User: What chemical problem does the DUF4907 domain-containing protein from Rhabdobacter roseus pose for a nanobody?

Target: MVFSRKSTFTLEVQPTASGWGYLIRQEGRVVIDQPTIPVVPGQRSFATRQQAQRVGELVLTKMRAGRFPPTLSLPELDSLGAL

Starting nanobody: QVQLVESGGGLVQAGGSLRLSCAVSGRTSSSSPFGWFRQAPGKEREFVATIRWSDGSTLYADSVKGRFTISRDTAKNMVFLQMNSLKIEDTALYYCAVSTRPVRGFLIYAEGYDYWGQGTQVTVSS

Backbone model:
Amino acid sequence: MVFSRKSTFTLEVQPTASGWGYLIRQEGRVVIDQPTIPVVPGQRSFATRQQAQRVGELVLTKMRAGRFPPTLSLPELDSLGAL
Amino acid sequence: QVQLVESGGGLVQAGGSLRLSCAVSGRTSSSSPFGWFRQAPGKEREFVATIRWSDGSTLYADSVKGRFTISRDTAKNMVFLQMNSLKIEDTALYYCAVSTRPVRGFLIYAEGYDYWGQGTQVTVSS
């Protein structure tokens, strides 16, 4: 029998003034507000909802695995089509 | 328009403590996060801790949780980092940073912060 660990983290993708970003909540409270592509200079938003969703899901996966900060690299962002 | 000046760095033995200060001048939003980041030689700048000015809520990197405490003094317009149980791997140039854009949560990546201090060196010896 495998017991799954309940996660209290949730992901919400949202529009910004210039594109898309995401929020991550824990137990209802916003923990991460990410209006721009992580790691990328210039505070540029994601161009598409799907890009924000894919990156946000990776961040959520890392947080659920107990990694904080949920570090991202440029190769990871590139492989997700988010650059 | 915003200036940040760090102080309090120095040489300390492993297991010791230091308190860093960040004096803030200029206009910030009450929702703006302040953060501490650090950069060791040959490594990328990494997140240490952040605090919301309005309510004092905090968030820490796992590597420092339980050892470091970020705080603020709203009357003196200052942010602090109390560093206890220092390890050799804590050796780095420590930066205070702020984002003047209001956000609803925390910013954990350096690229989200638009004003930075010049840094204060912390060196932990064995």

Reply: The site combines strand backbone and polar side chains with loops rich in valine and proline, so a binder must cover greasy surface while satisfying hydrogen bonds. The starting nanobody meets the strand and loops with CDR3, while its F47, L59 and D62 gather around target F68. Numbering is sequential along each chain, not an antibody scheme. All structures and binding effects here are predictions and may be mistaken.

User: Do Y to F at position 109 and E to V at position 111 increase binding, decrease it or leave it unchanged?

Reply: Predicted binding decreases sharply, with no reliable pose. In CDR3, Y109 lies against target Q34 and P38 and hydrogen-bonds to the P70 backbone, while E111 covers target V39, V40 and P41. Phenylalanine lacks the hydroxyl and valine has less reach; either could matter.

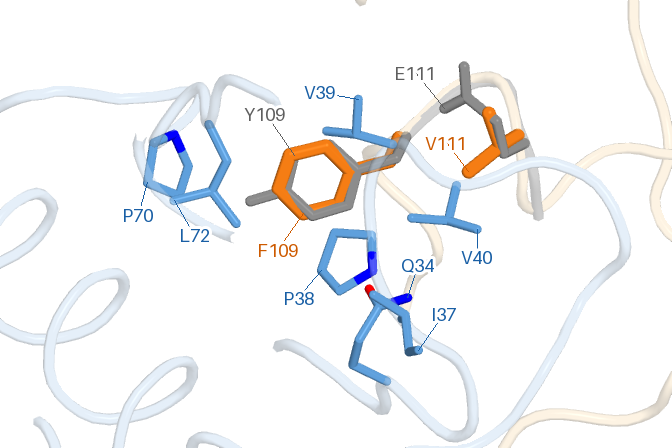
Y to F at position 109 and E to V at position 111 near target P70 and V39, with old side chains gray, new ones orange and target residues blue. Here and below, any dashes link polar atoms that lie close in one sampled model; the description keeps to bonds found in a majority of the models.

User: Which way does binding move with L to Q at position 59 and L to I at position 107?

Reply: Downward, in the prediction. CDR2 residue 59 still touches target F68, though a polar amide probably suits that ring less. CDR3 residue 107 loses its faint contact with target D33 and P35. A new hydrogen bond from binder E111 to the target V39 backbone does not compensate.

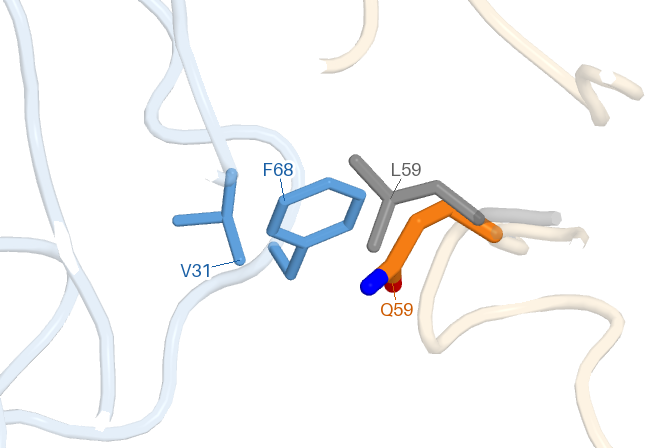
L to Q at position 59, beside target V31 and F68.

User: Does a mutant with F to P at position 106 and Y to P at position 109 at least match the best design so far?

Reply: No, it is predicted to fall far short, without a dependable pose. Binder F106 pairs its backbone with target V31 and D33, like an added strand. Proline has no amide hydrogen to donate, and the mutations also remove two aromatic rings from the interface.

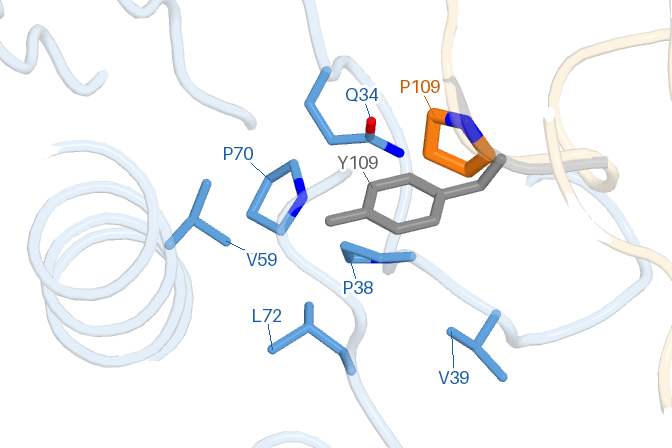
Y to P at position 109, near target Q34, P38 and P70.

User: Where does the mutant with R to S at position 104 and G to L at position 105 land?

Reply: Far below the best design so far, with no convincing modelled pose. Binder R104 rests on target V30 and bonds to D33 through its backbone; G105 only grazes that strand. Serine gives up reach, and leucine may crowd the backbone pairing.

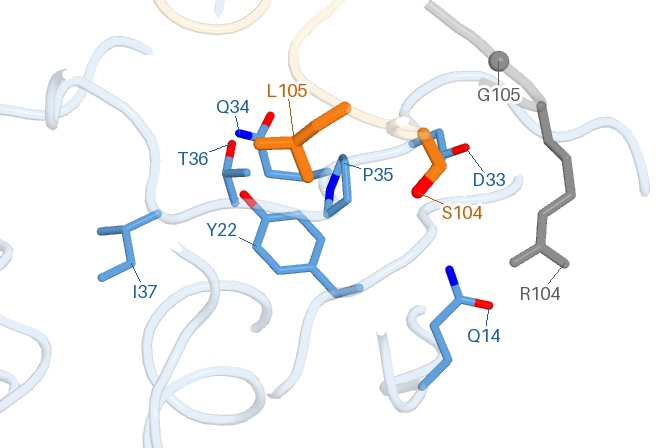
R to S at position 104 and G to L at position 105, near target D33 and Q34.

User: Would V to L at position 103 and R to T at position 104 strengthen the grip?

Reply: Yes, the predicted grip strengthens, and both mutations carry forward. Binder L103 keeps valine's contact with target D33 and extends to P35. T104 gives up target V30 but keeps the backbone bond to D33 and adds one from its hydroxyl. Either gain could be responsible.

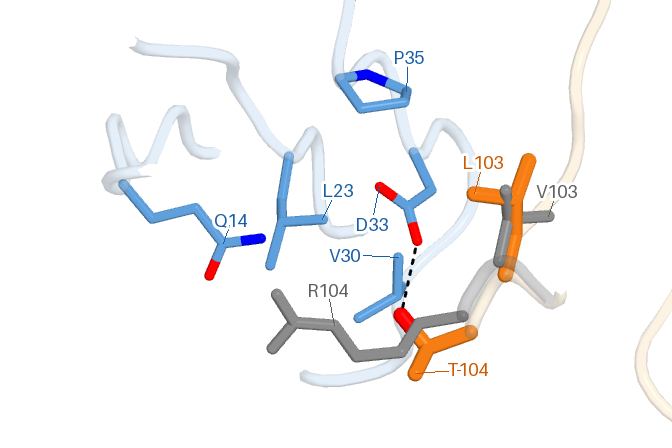
V to L at position 103 and R to T at position 104, beside target V30, D33 and P35.

User: Is the effect of F to L at position 106 and D to V at position 114 on affinity positive, negative or null?

Reply: Strongly negative, as computed, and the pose becomes uncertain. Leucine could keep the backbone pairing but replaces the ring lying on target V31. Valine cannot make the hydrogen bond from CDR3 residue D114 to target Q43.

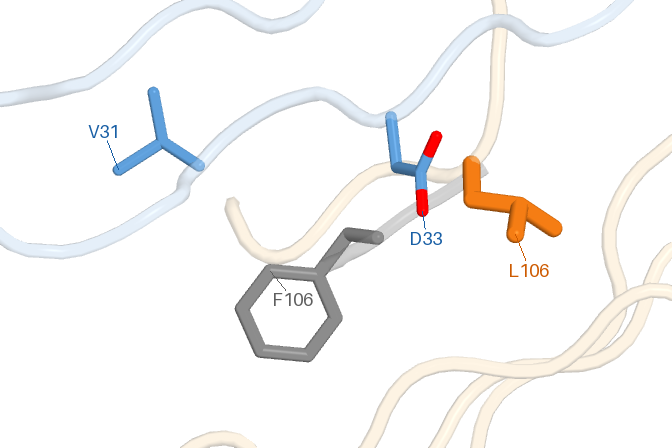
F to L at position 106, beside target V31 and D33.

User: How would you classify T to W at position 104 with I to A at position 108?

Reply: As a large predicted decrease, with no settled pose. Tryptophan replaces the small hydroxyl bonded to target D33 with a bulky ring. Alanine shortens binder I108, which spans target I32, F68 and P70, probably leaving a hydrophobic gap.

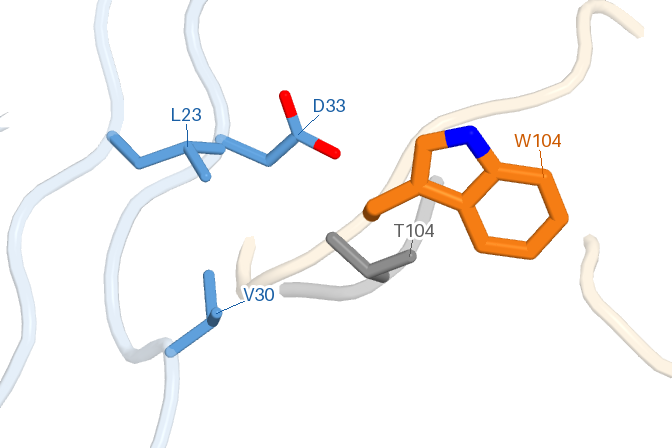
T to W at position 104, near target L23, V30 and D33.

User: What direction does binding take with G to S at position 105 and F to L at position 106?

Reply: Steeply downward in the model, which finds no trustworthy pose. The ring on target V31 is lost again, and serine may restrict a backbone shape that glycine permits. Leucine at 106 has not appeared alone, so its share is unclear.

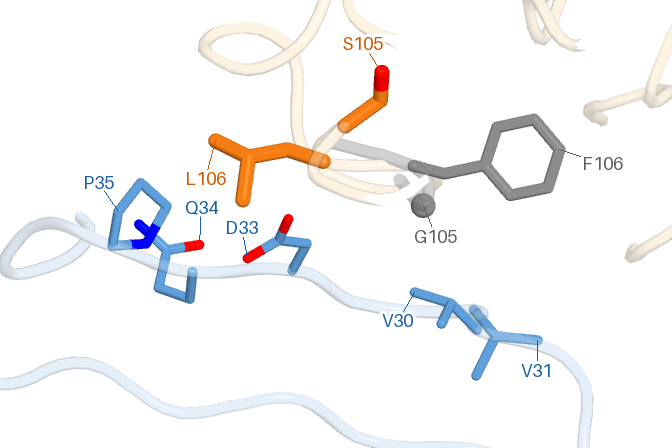
G to S at position 105 and F to L at position 106, along target V30, V31 and D33.

User: Do L to I at position 103 and G to Y at position 105 clear the bar set by the best design so far?

Reply: No, they are expected to miss it widely, and the pose is unresolved. Isoleucine branches nearer the backbone and may fit target D33 and P35 differently. Tyrosine adds a large ring where glycine skims the target strand.

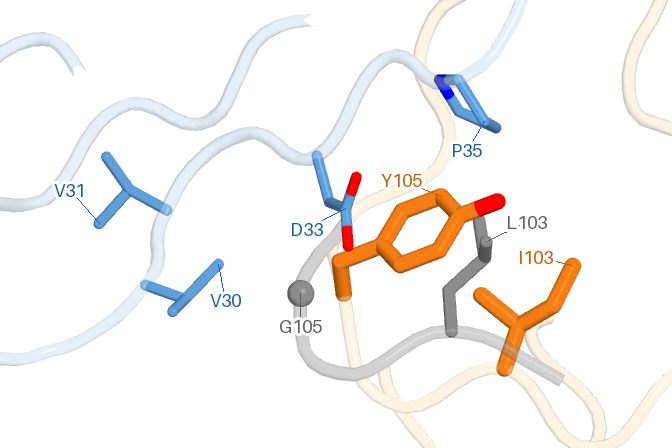
L to I at position 103 and G to Y at position 105, near target V30, D33 and P35.

User: Where do L to N at position 103 and F to Y at position 106 place the design?

Reply: Far below the best design so far, with no firm predicted pose. Asparagine puts a polar group where leucine covers target P35, and tyrosine adds a hydroxyl near nonpolar target V31. Either might carry a cost for shedding water.

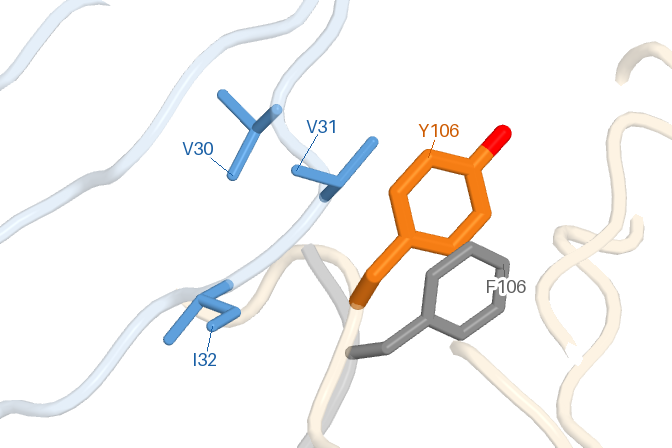
F to Y at position 106, beside target V30, V31 and I32.

User: Would G to S at position 105 and G to R at position 112 tighten the hold?

Reply: No, the predicted hold is much weaker, and no clear pose emerges. These CDR3 glycines only brush the target, 105 at the strand and 112 at Q43. Such light contacts do not explain the loss; crowding or altered loop shape might.

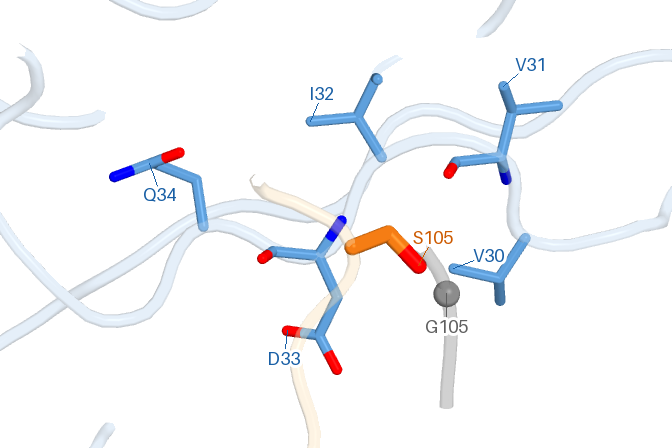
G to S at position 105, near target V31 and D33.

User: What is the effect on affinity of E to Y at position 111 and G to D at position 112?

Reply: Positive, by prediction, and this becomes the best design so far. Binder Y111 still covers target V39, V40 and P41, plausibly suiting them better than a charged residue, and adds a backbone hydrogen bond to Q43. D112 gains hydrogen bonds to target Q34 and T36. Their contributions cannot be separated.

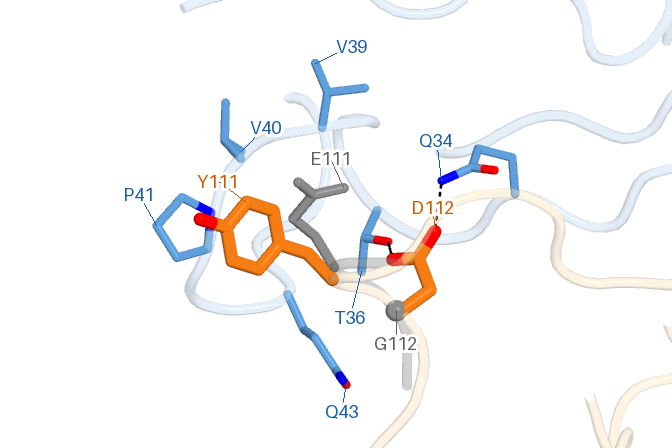
E to Y at position 111 and G to D at position 112, among target Q34, T36, V39 and P41.

User: Is binding increased, decreased or unchanged by S to D at position 57 and Y to W at position 109?

Reply: Essentially unchanged in the prediction, so neither is kept. CDR2 residue 57 goes from grazing target R29 to forming a salt bridge with it. W109 loses the bond to the target P70 backbone but gains one to Q34 and spreads onto T71 and L72. Gains and losses may cancel.

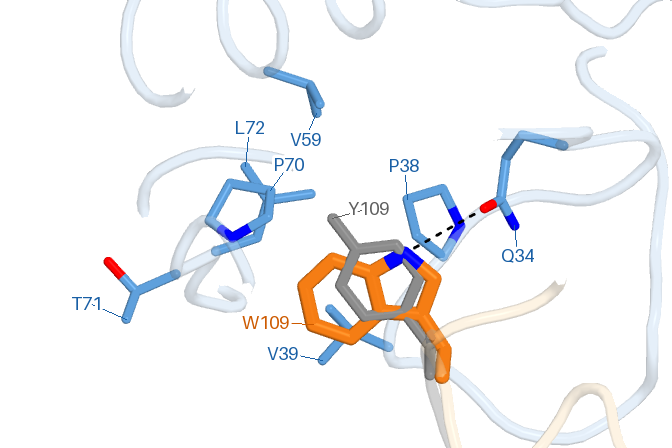
Y to W at position 109, near target Q34, P70, T71 and L72.

User: Which way do T to S at position 104 and G to S at position 105 shift binding?

Reply: Far downward, as modelled, leaving no credible pose. Serine at 104 retains a hydroxyl that could reach target D33. Every mutant replacing binder G105 fares badly, suggesting that glycine matters, though each carries a second mutation.

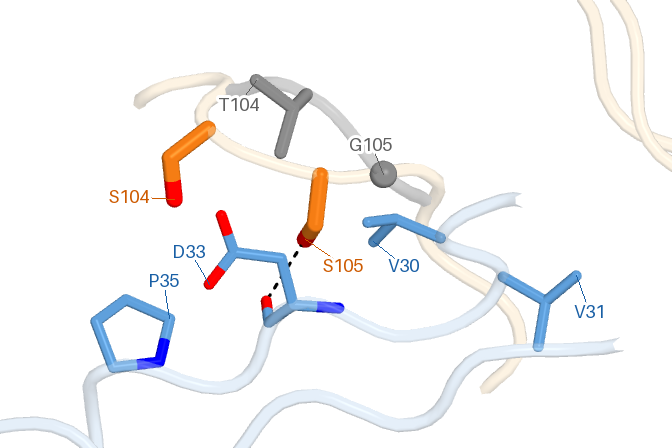
T to S at position 104 and G to S at position 105, beside target V30 and D33.

User: Is a mutant with T to D at position 104 and D to E at position 114 at least as good as the best design so far?

Reply: No, its predicted binding falls far short. Binder D104 keeps the backbone bond to target D33 but loses the side-chain bond, and the neighbouring acids probably repel. E114 still bonds to target Q43 and also leans against it, making 104 the likelier cause.

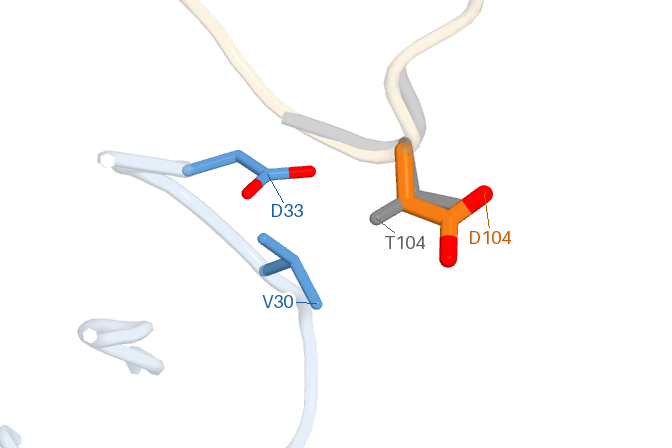
T to D at position 104, beside target V30 and D33.

User: Where does the nanobody land with P to L at position 33 and P to K at position 102?

Reply: Above the best design so far in predicted binding, so both are kept. Neither binder position, 33 in CDR1 or 102 in CDR3, touches the target consistently before or after, so contacts offer no explanation. Removing prolines may let the loops settle more favorably.

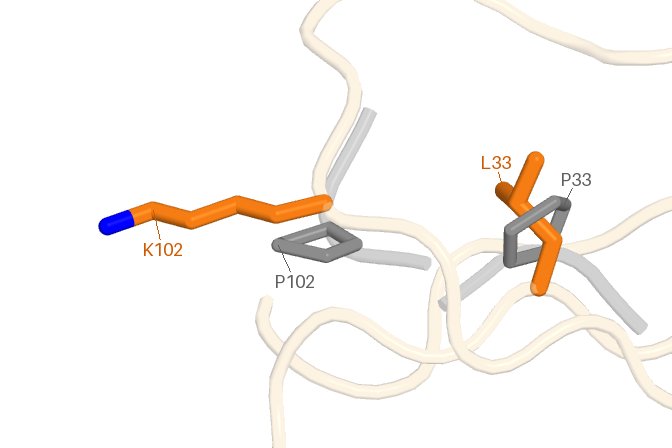
P to L at position 33 and P to K at position 102, with no target residue close enough to show.

User: Would D to T at position 112 and D to N at position 114 firm up the grip?

Reply: No, the computed grip weakens greatly, with no secure pose. Binder D112 bonds to target Q34 and T36, and D114 to Q43. Both replacements can hydrogen-bond, so the acids' charge or geometry may be what counts.

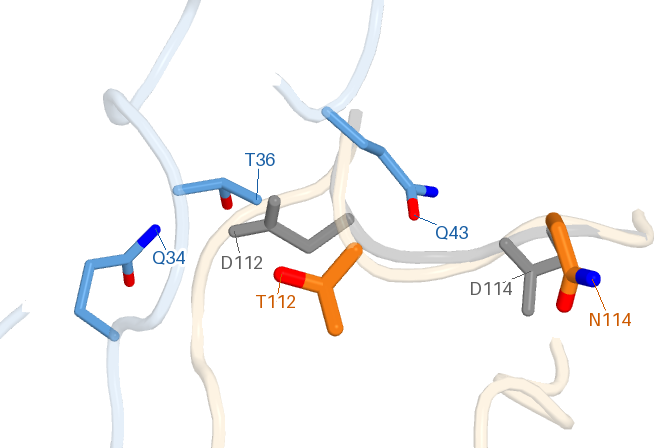
D to T at position 112 and D to N at position 114, near target Q34, T36 and Q43.

User: Which design is best overall, and what does this target want?

Reply: The design carrying L33, K102, L103, T104, Y111 and D112 is predicted to bind far better than the start, with a confidently modelled interface.

Final nanobody: QVQLVESGGGLVQAGGSLRLSCAVSGRTSSSSLFGWFRQAPGKEREFVATIRWSDGSTLYADSVKGRFTISRDTAKNMVFLQMNSLKIEDTALYYCAVSTRKLTGFLIYAYDYDYWGQGTQVTVSS

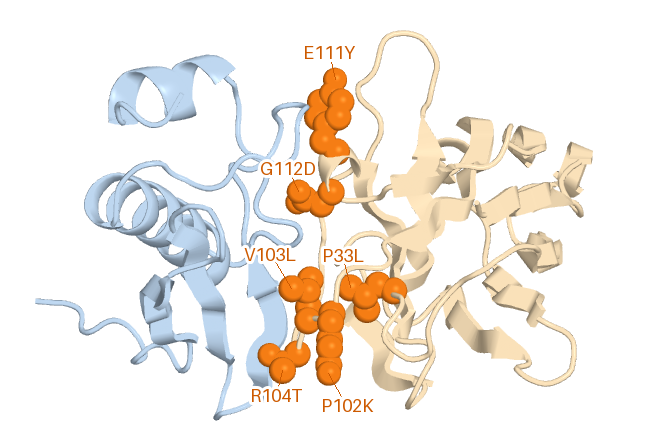
The whole final complex, with the target pale blue, the binder pale orange and side chains that differ from the start as orange spheres.

Mutations come in pairs, so individual preferences remain inferences. The predictions favor a CDR3 whose backbone bonds to target V31 and D33 through T104, G105 and F106. They favor hydrophobic side chains around it: binder L103 on target P35, I108 on I32 and P70, and aromatics at 109 and 111 over the loop from P38 to P41. Binder aspartates at 112 and 114 suit target Q34, T36 and Q43, while binder F47, L59 and D62 hold the area around target F68 and P69.

The predictions argue against an acid at binder position 104, any side chain at 105, replacing F106, shrinking I108 or neutralizing the two aspartates. They also lean away from proline at binder positions 33 and 102.